# Fitting a nanobody to a Bradyrhizobium DUF3297 protein

How does one small binder cover a greasy patch and also satisfy the charged loop beside it? That was the problem posed by this site on a DUF3297 family protein from an unclassified Bradyrhizobium. Nonpolar side chains benefit from burial, while charged groups give up their water reluctantly.

The target sequence: MTDQLPDRLSVDPKSPYYNADVLARDIGIRFKGVEKDNVEEYCVSEGWVRVPVGTAKDRFGNPMTIKLSGPVEPYFRDKT

The starting nanobody: QVQLQESGGGLEQPGGSLRLSCATSGVISNIEFVGWYRQAPGKQRELVATFSLGGATLYADFVEGRFTISRDNAKNTVYLQMNGLRPEDTAVYYCHAVTKYRRGRPPPEYWGQGTQVTVSS

Modelled complex:
């Protein structure tokens, strides 16, 4: 078991970036230097987070999401 | 806290164009997204387009490149340029604002009163 966070991580089980072992940890995300809650996916090397747009849903009931560009710093809250 | 006022709706022919405006006022410093939903009779309200104040945009798939969202920061106004209008675009269009997410609760969302867009068949 590693204490390193991946470059890219998604909460969506259908994503190739899903990782249940990592997601079982308590993970925080800083985006543009500020704590950002409700992040569904991040990528450090590309510099973005994906977040839902409020409570918006598509016609299938899935959250509508958007990528926000900027510096991303994921961290384990149990190590801060 | 946040007030949203739409304008620019009307009657148009298929293939025509309209430009919707949404003026924002009140306590706008915490707004994260401003955009547009629509609701046709008997249907659920659906997202059309939204604009992050950092410049990111999101369009629903049905827009198919026909609509463009933009912003005039000096006027605190967000626009939806609607081109290639179709009868299925007929709906009430609502301006919508979402404030920044805070842990443990849904972010507050604000709605305008709506502007009717009608595209003749």
């Amino acid at each position: 078991m590693t204490d390193q966070l991946p470059d890219r991580l998604s909460v969506d089980p259908k994503s190739p970036y899903y990782n249940a072992d990592v997601l079982a940890r308590d993970i925080g995300i800083r985006f543009k230097g500020v704590e950002k809650d409700n992040v569904e996916e991040y990528c450090v090397s590309e510099g973005w987070v994906r977040v839902p747009v409020g409570t918006a849903k598509d016609r299938f009931g899935n959250p509508m999401t958007i990528k926000l560009s900027g510096p991303v710093e994921p961290y384990f809250r149990d190590k801060t | 806290q946040v007030q949203l006022q739409e304008s620019g709706g009307g009657l148009e022919q298929p293939g025509g164009s309209l430009r919707l405006s949404c003026a924002t006022s009140g306590v706008i410093s915490n707004i994260e997204f401003v955009g547009w939903y629509r609701q046709a009779p008997g249907k659920q309200r659906e997202l059309v387009a939204t604009f992050s104040l950092g410049g990111a945009t999101l369009y629903a798939d049905f827009v198919e490149g026909r609509f463009t969202i933009s912003r005039d920061n000096a006027k605190n106004t967000v626009y939806l340029q609607m081109n290639g209008l179709r009868p299925e675009d007929t709906a009430v269009y609502y301006c919508h604002a979402v404030t920044k997410y805070r842990r443990g609760r849904p972010p507050p969302e604000y709605w305008g009163q709506g502007t009717q867009v009608t595209v003749s068949s």

Every structure and outcome here was predicted by computation, and none was measured in an experiment. Numbering runs sequentially along each chain, without an antibody scheme, and residues belong to the binder unless marked as the target's.

At the start, Phe33 in CDR1, Thr50, Ala56 and Leu58 in CDR2, and framework Tyr37 and Leu47 covered the target's Val51, Val53, Ala56, Met64 and Ile66. Glu32 paired with target Lys36, while CDR3 reached the target loops around Asp37 and Gly54. Each variant was built from the best design so far, the parent sequence, and compared with it.

## 1. K100P and Y101N

With K100P and Y101N in CDR3, the modelled interface was essentially unchanged in quality, so the parent sequence stayed. Tyr101 had rested against target Asp37 and Asn38, which the smaller asparagine only grazed, and position 100 had no steady partner either way. Glu109 lost its hydrogen bonds to target Thr55, perhaps offset by new packing from Phe33 and Leu47.

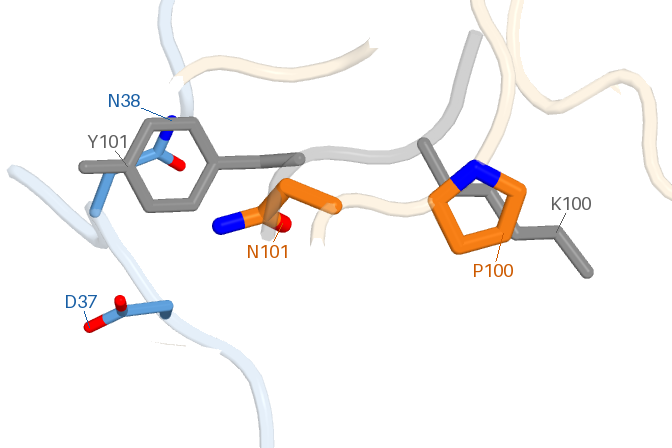
Y101N and K100P near target Asp37 and Asn38, with old side chains in gray, new ones in orange and target residues in blue. Each close-up shows one of several predicted models, with close polar atoms joined by dashes; the description keeps to bonds found in a majority of the models.

## 2. L53D, V98L and R102Y

Combining L53D in CDR2 with V98L and R102Y in CDR3 improved the modelled interface, and this variant became the parent sequence. The contacts offered little explanation. Asp53 had no steady partner, Leu98 skimmed target Val53 and Gly54, and Tyr102 brushed target Asp37 as the arginine had. Elsewhere, Leu47 gained packing against target Ala56 and Leu58 against target Val53, which may have outweighed the loss of Glu109's hydrogen bonds.

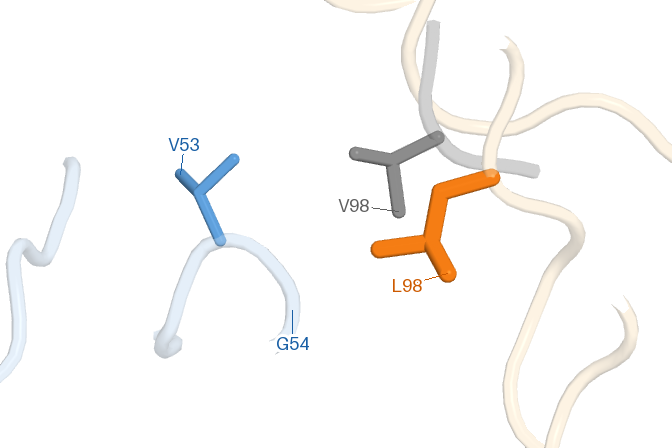
V98L beside target Val53 and Gly54.

## 3. S52Y, G54E and K100P

S52Y and G54E in CDR2, together with K100P, were predicted to destabilize the complex and were set aside. Ser52 had hardly reached target Leu68, whereas the tyrosine lay against target Ile66. Position 54 still only grazed target Lys32, and Pro100 found no partner. The binder shifted, and Thr50 and Leu58 both lost their packing on target Val53, possibly costing more than the new ring supplied.

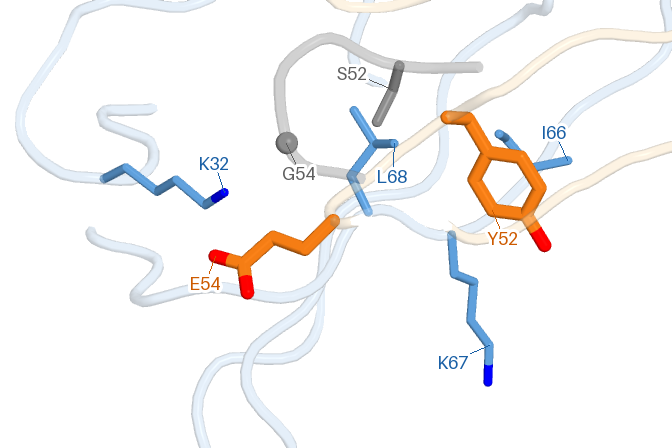
S52Y and G54E with target Lys32, Ile66, Lys67 and Leu68.

## 4. Y101N and P108E

The modelled interface improved with the CDR3 substitutions Y101N and P108E, and both were carried forward. Where tyrosine had leaned on target Asp37 and Asn38, Asn101 made a backbone hydrogen bond to target Lys36 and stayed against target Asn38. Position 108 remained out of steady contact.

Glu32 and Phe33 also gained packing on target Leu68, and Tyr102 on target Val34, although Arg103 lost a salt bridge to target Asp26 and a hydrogen bond to target Asp37. A compact residue at 101 may have let the loop settle differently, but neither substitution was tested alone.

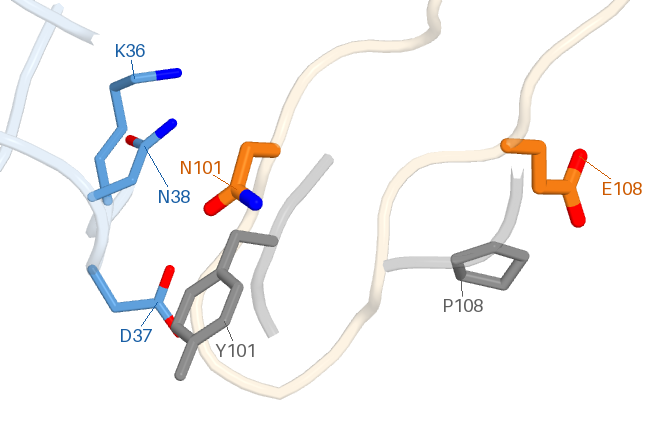
Y101N and P108E with target Lys36, Asp37 and Asn38.

## 5. Y102F, R103Y and G104V

When Y102F, R103Y and G104V entered CDR3, the modelled interface deteriorated sharply. Phe102 kept the contact with target Val34, and Val104 lost glycine's faint touch on target Asp37. Arg103 had held target Glu35 by both a backbone hydrogen bond and a salt bridge, and Tyr103 offered it only packing. Losing that pairing plausibly cost more than was saved by removing a positive charge near target Arg77.

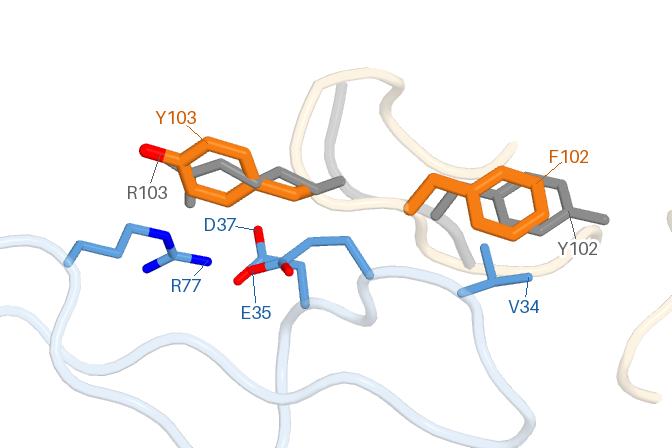
R103Y and Y102F among target Val34, Glu35, Asp37 and Arg77.

## 6. S52Y, G54E and P107A

This variant joined S52Y and G54E to P107A in CDR3 and was predicted to destabilize the complex greatly. Tyr52 turned serine's light touch on target Leu68 into packing, while positions 54 and 107 stayed without steady partners. But the binder moved, taking Leu47 off target Ala56 and Met64, and Thr50 off target Val53. Gaining one edge of the nonpolar patch apparently came at the expense of the other.

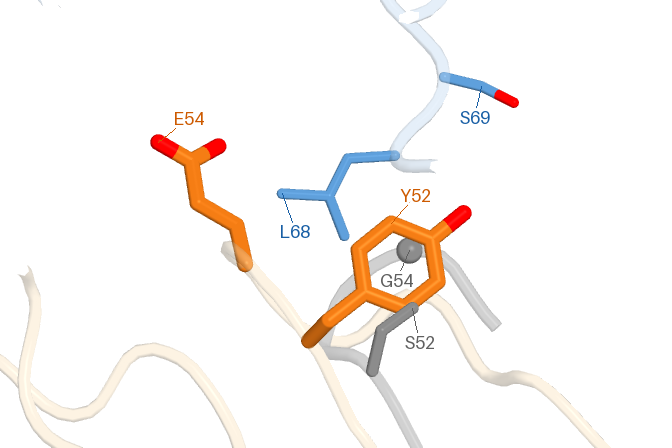
S52Y and G54E near target Leu68 and Ser69.

## 7. V34L and S52Y

Pairing V34L in CDR1 with S52Y also made the modelled interface deteriorate severely. Position 34 made no steady contact as either residue, and Tyr52 again settled on target Leu68. In the shifted pose, Asp53 formed a salt bridge with target Lys32, but Glu32, Leu47 and Thr50 each lost packing. The new ion pair seemed a poor exchange, as exposed salt bridges often are.

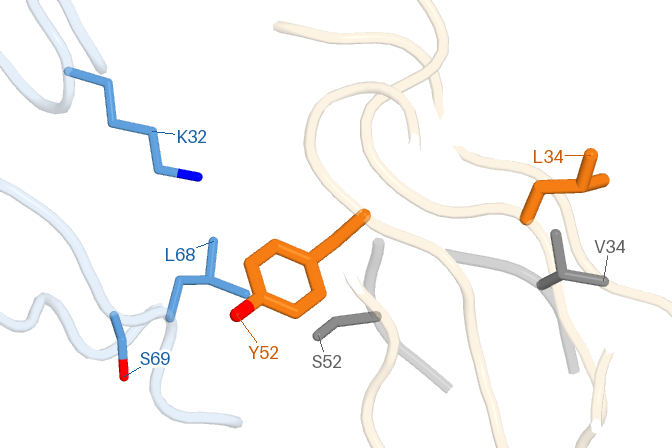
S52Y and V34L with target Lys32, Leu68 and Ser69.

## 8. A56K and P107A

A large destabilization was predicted for A56K in CDR2 with P107A. Lys56 lay against target Ile66 as alanine had, and position 107 still had no partner, so the contacts did not explain the result. A charge beside a nonpolar strand could have been costly, as could the loss of a loop-stiffening proline.

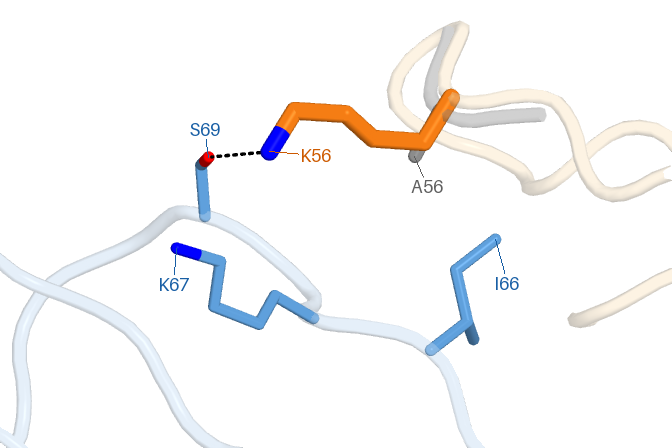
A56K beside target Ile66, Lys67 and Ser69.

## 9. L98G and Y102F

With L98G and Y102F in CDR3, the modelled interface deteriorated so far that the binder could not be placed reliably. In the parent sequence, Leu98 had only skimmed target Gly54, and Tyr102 had rested on target Val34. Glycine removes a side chain and frees the backbone, so the leucine may have been supporting the loop's shape, though the missing tyrosine hydroxyl could also have mattered.

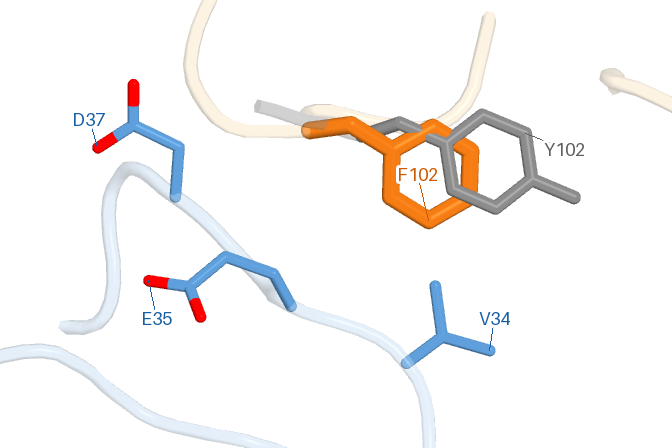
Y102F with target Val34, Glu35 and Asp37.

## 10. S52Y, G54E and A56K

The CDR2 substitutions S52Y, G54E and A56K were predicted to destabilize the complex strongly. Tyr52 took up packing on target Ile66, while position 56 left that residue and merely brushed target Ser69. Glu54 had no steady partner. Tyr37 gained a hydrogen bond to the backbone of target Val53, but Phe33, Leu47 and Thr50 all lost packing, suggesting poorer coverage of the nonpolar patch.

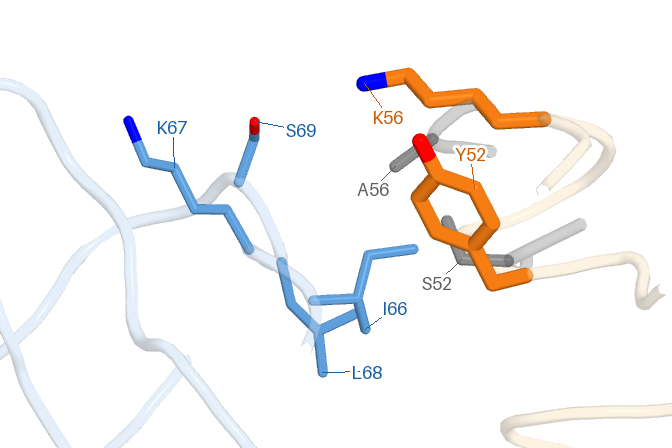
S52Y and A56K along target Ile66, Lys67, Leu68 and Ser69.

## 11. L58I, Y59D and G104S

The modelled interface deteriorated with L58I and Y59D in CDR2 and G104S in CDR3. Leu58 had spanned target Val53 and Met64, whereas isoleucine, which branches closer to the backbone, met target Met64 and Ile66. Thr50 lost target Val53 too, so uncovering that valine was a plausible cost. Asp59 grazed target Met64 as tyrosine had, and Ser104 lost the slight contact with target Asp37.

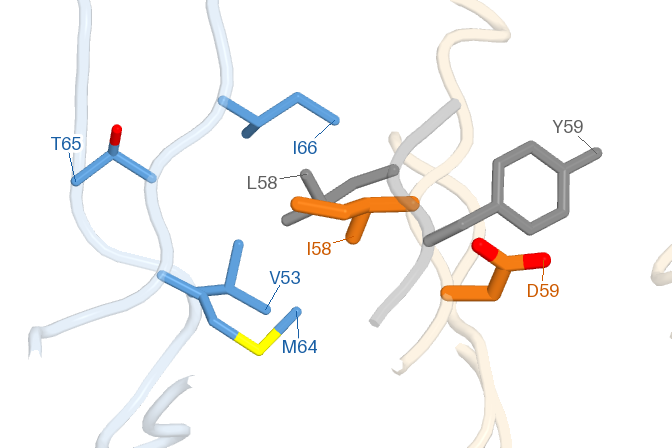
L58I and Y59D near target Val53, Met64, Thr65 and Ile66.

## 12. N101Y, Y102F and R103K

Together, N101Y, Y102F and R103K in CDR3 were predicted to destabilize the complex. Tyr101 exchanged asparagine's contacts with target Lys36 and Asn38 for packing and a hydrogen bond with target Asp37. Phe102 came away from target Val34, and Lys103 kept none of arginine's contacts. Positive charge alone thus seemed insufficient to hold target Glu35, at least with these neighbours.

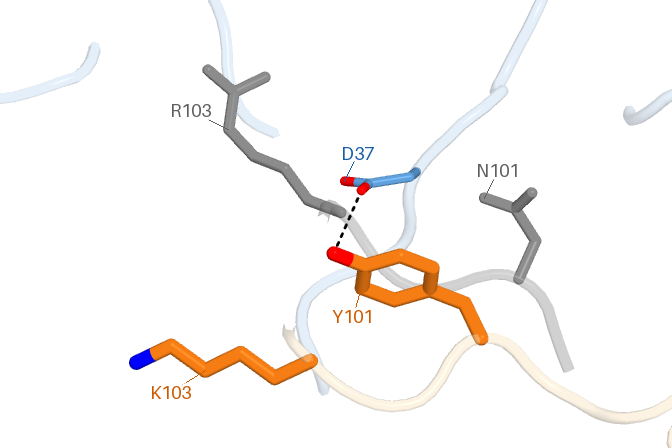
R103K and N101Y near target Asp37, with the old binder laid onto the new pose.

## 13. T50D and L58T

After T50D and L58T in CDR2, the modelled interface deteriorated drastically, leaving no dependable pose. Thr50 and Leu58 had both covered target Val53, with the leucine also reaching target Met64. The likely trouble was a carboxylate facing nonpolar surface, combined with a shorter, more polar neighbour, although their effects could not be separated.

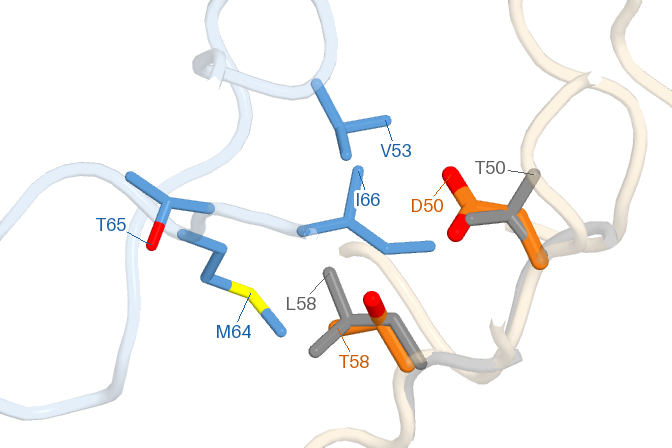
L58T and T50D near target Val53, Met64 and Ile66, with the variant laid onto the earlier design's pose.

## 14. Y102F, R103Y and G104Y

An aromatic run in CDR3, made by Y102F, R103Y and G104Y, was predicted to destabilize the complex. Phe102 stayed on target Val34, and position 104 now brushed target Glu35 in place of Asp37. Tyr103 lost the salt bridge to target Glu35 but preserved the backbone hydrogen bond. That bond may explain why the setback was milder than in variant 5, which differed only in having valine at 104.

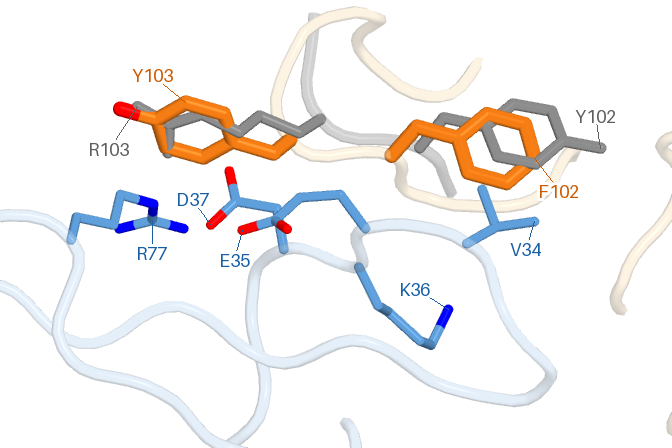
R103Y and Y102F with target Val34, Glu35, Lys36, Asp37 and Arg77.

## 15. F33W, Y102S and R103L

F33W in CDR1, with Y102S and R103L in CDR3, brought a steep deterioration of the modelled interface, and no trustworthy pose emerged. Phe33 had sat on target Val53, Ile66 and Leu68, where tryptophan may have been too bulky. Serine also removed the ring that had covered target Val34, and leucine could not replace arginine's salt bridge to target Glu35. Both halves of the interface were probably disturbed.

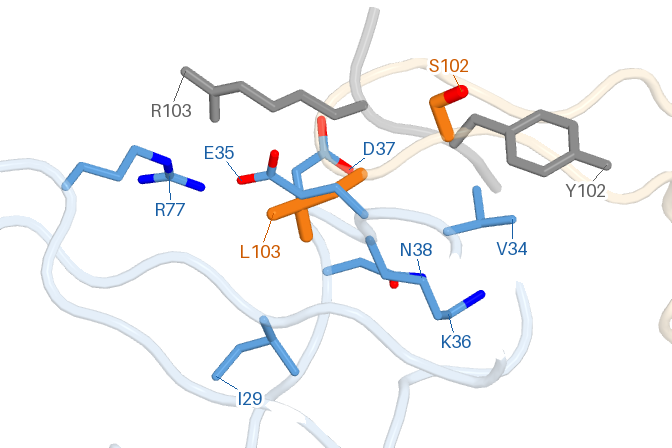
R103L and Y102S near target Val34, Glu35, Asp37 and Arg77, with the variant laid onto the earlier design's pose.

## 16. F33H, S52M and L98F

With one substitution in each CDR, F33H, S52M and L98F were predicted to destabilize the complex severely. The binder's placement became too uncertain to read new contacts. Histidine is more polar than phenylalanine and may have suited target Val53, Ile66 and Leu68 poorly. Ser52 and Leu98 had touched the target only lightly, so added bulk there could also have altered the fit.

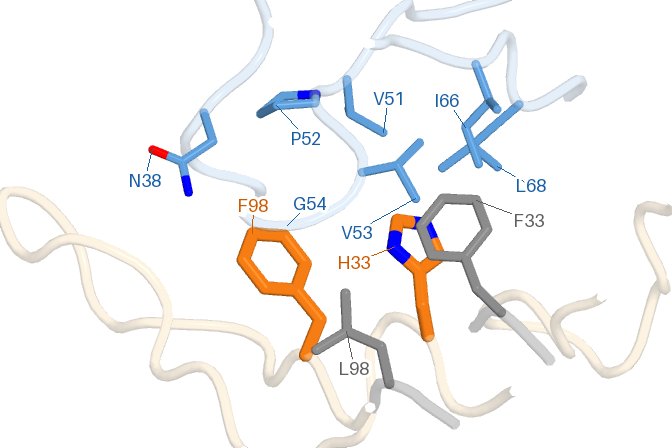
F33H and L98F with target Val53, Gly54, Ile66 and Leu68.

## 17. S52Y, G54E and K100P

Applied to the parent sequence from variant 4, S52Y, G54E and K100P improved the modelled interface and were kept. Tyr52 covered both target Ile66 and Leu68, where serine had only grazed the leucine. Glu54 and Pro100 gained faint contacts with target Lys32 and Lys36, respectively. Asp53 now packed against target Leu68 and hydrogen-bonded to the backbone of target Ser69, and Asn101 paired backbones with target Asp37. These gains apparently outweighed packing lost by Phe33, Thr50 and Ala56.

The same substitutions had been unfavorable in variant 3, before Y101N and P108E were present. The altered CDR3 may have let the binder accommodate them without shifting.

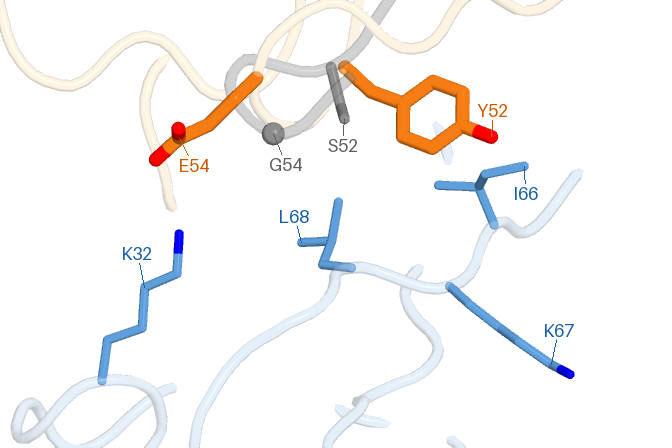
S52Y and G54E beside target Lys32, Ile66, Lys67 and Leu68.

## What the target asked of a binder

Variant 17 was the best design overall, with a confidently modelled interface that was greatly improved over the start. It carried S52Y, L53D, G54E, V98L, K100P, Y101N, R102Y and P108E.

The final sequence: QVQLQESGGGLEQPGGSLRLSCATSGVISNIEFVGWYRQAPGKQRELVATFYDEGATLYADFVEGRFTISRDNAKNTVYLQMNGLRPEDTAVYYCHALTPNYRGRPPEEYWGQGTQVTVSS

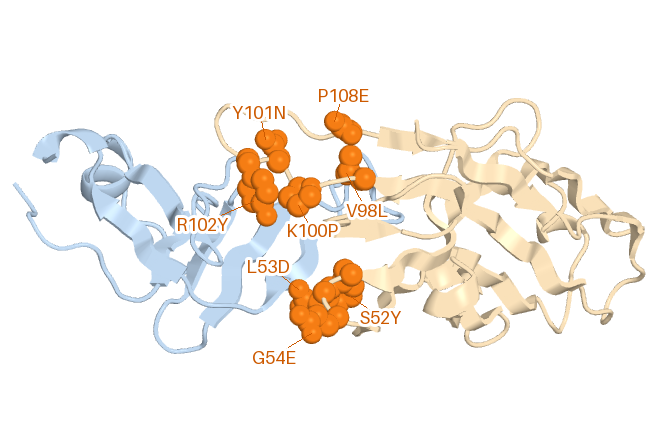
The whole final complex, with the target in pale blue, the binder in pale orange and side chains that differ from the start as orange spheres.

The predictions favored broad nonpolar cover over target Val53, Ala56, Met64, Ile66 and Leu68, supplied by aromatic rings at binder positions 33 and 37 and leucines at 47 and 58. Tyr52 extended that cover, but belonged to an improvement only alongside Glu54, Pro100, Asn101 and Glu108.

Along the target's charged loop, they favored a compact Asn101 and a long Arg103 pairing with the backbone of target Asp37 and Glu35, respectively, with Tyr102 against target Val34. Acidic residues completed the rim: Glu32 and framework Asp61 formed salt bridges with target Lys36 and Arg59, and Asp53 bonded to the backbone of target Ser69.

The predictions disfavored variants that put more polar residues at 50 and 58, lysine at 56 or glycine at 98, or that replaced Phe33, Tyr102 or Arg103. Because these substitutions came in groups, each warning remained an inference. Above all, the predictions favored holding the nonpolar patch and the charged loop together, and avoiding new contacts that came with a shift of the whole binder.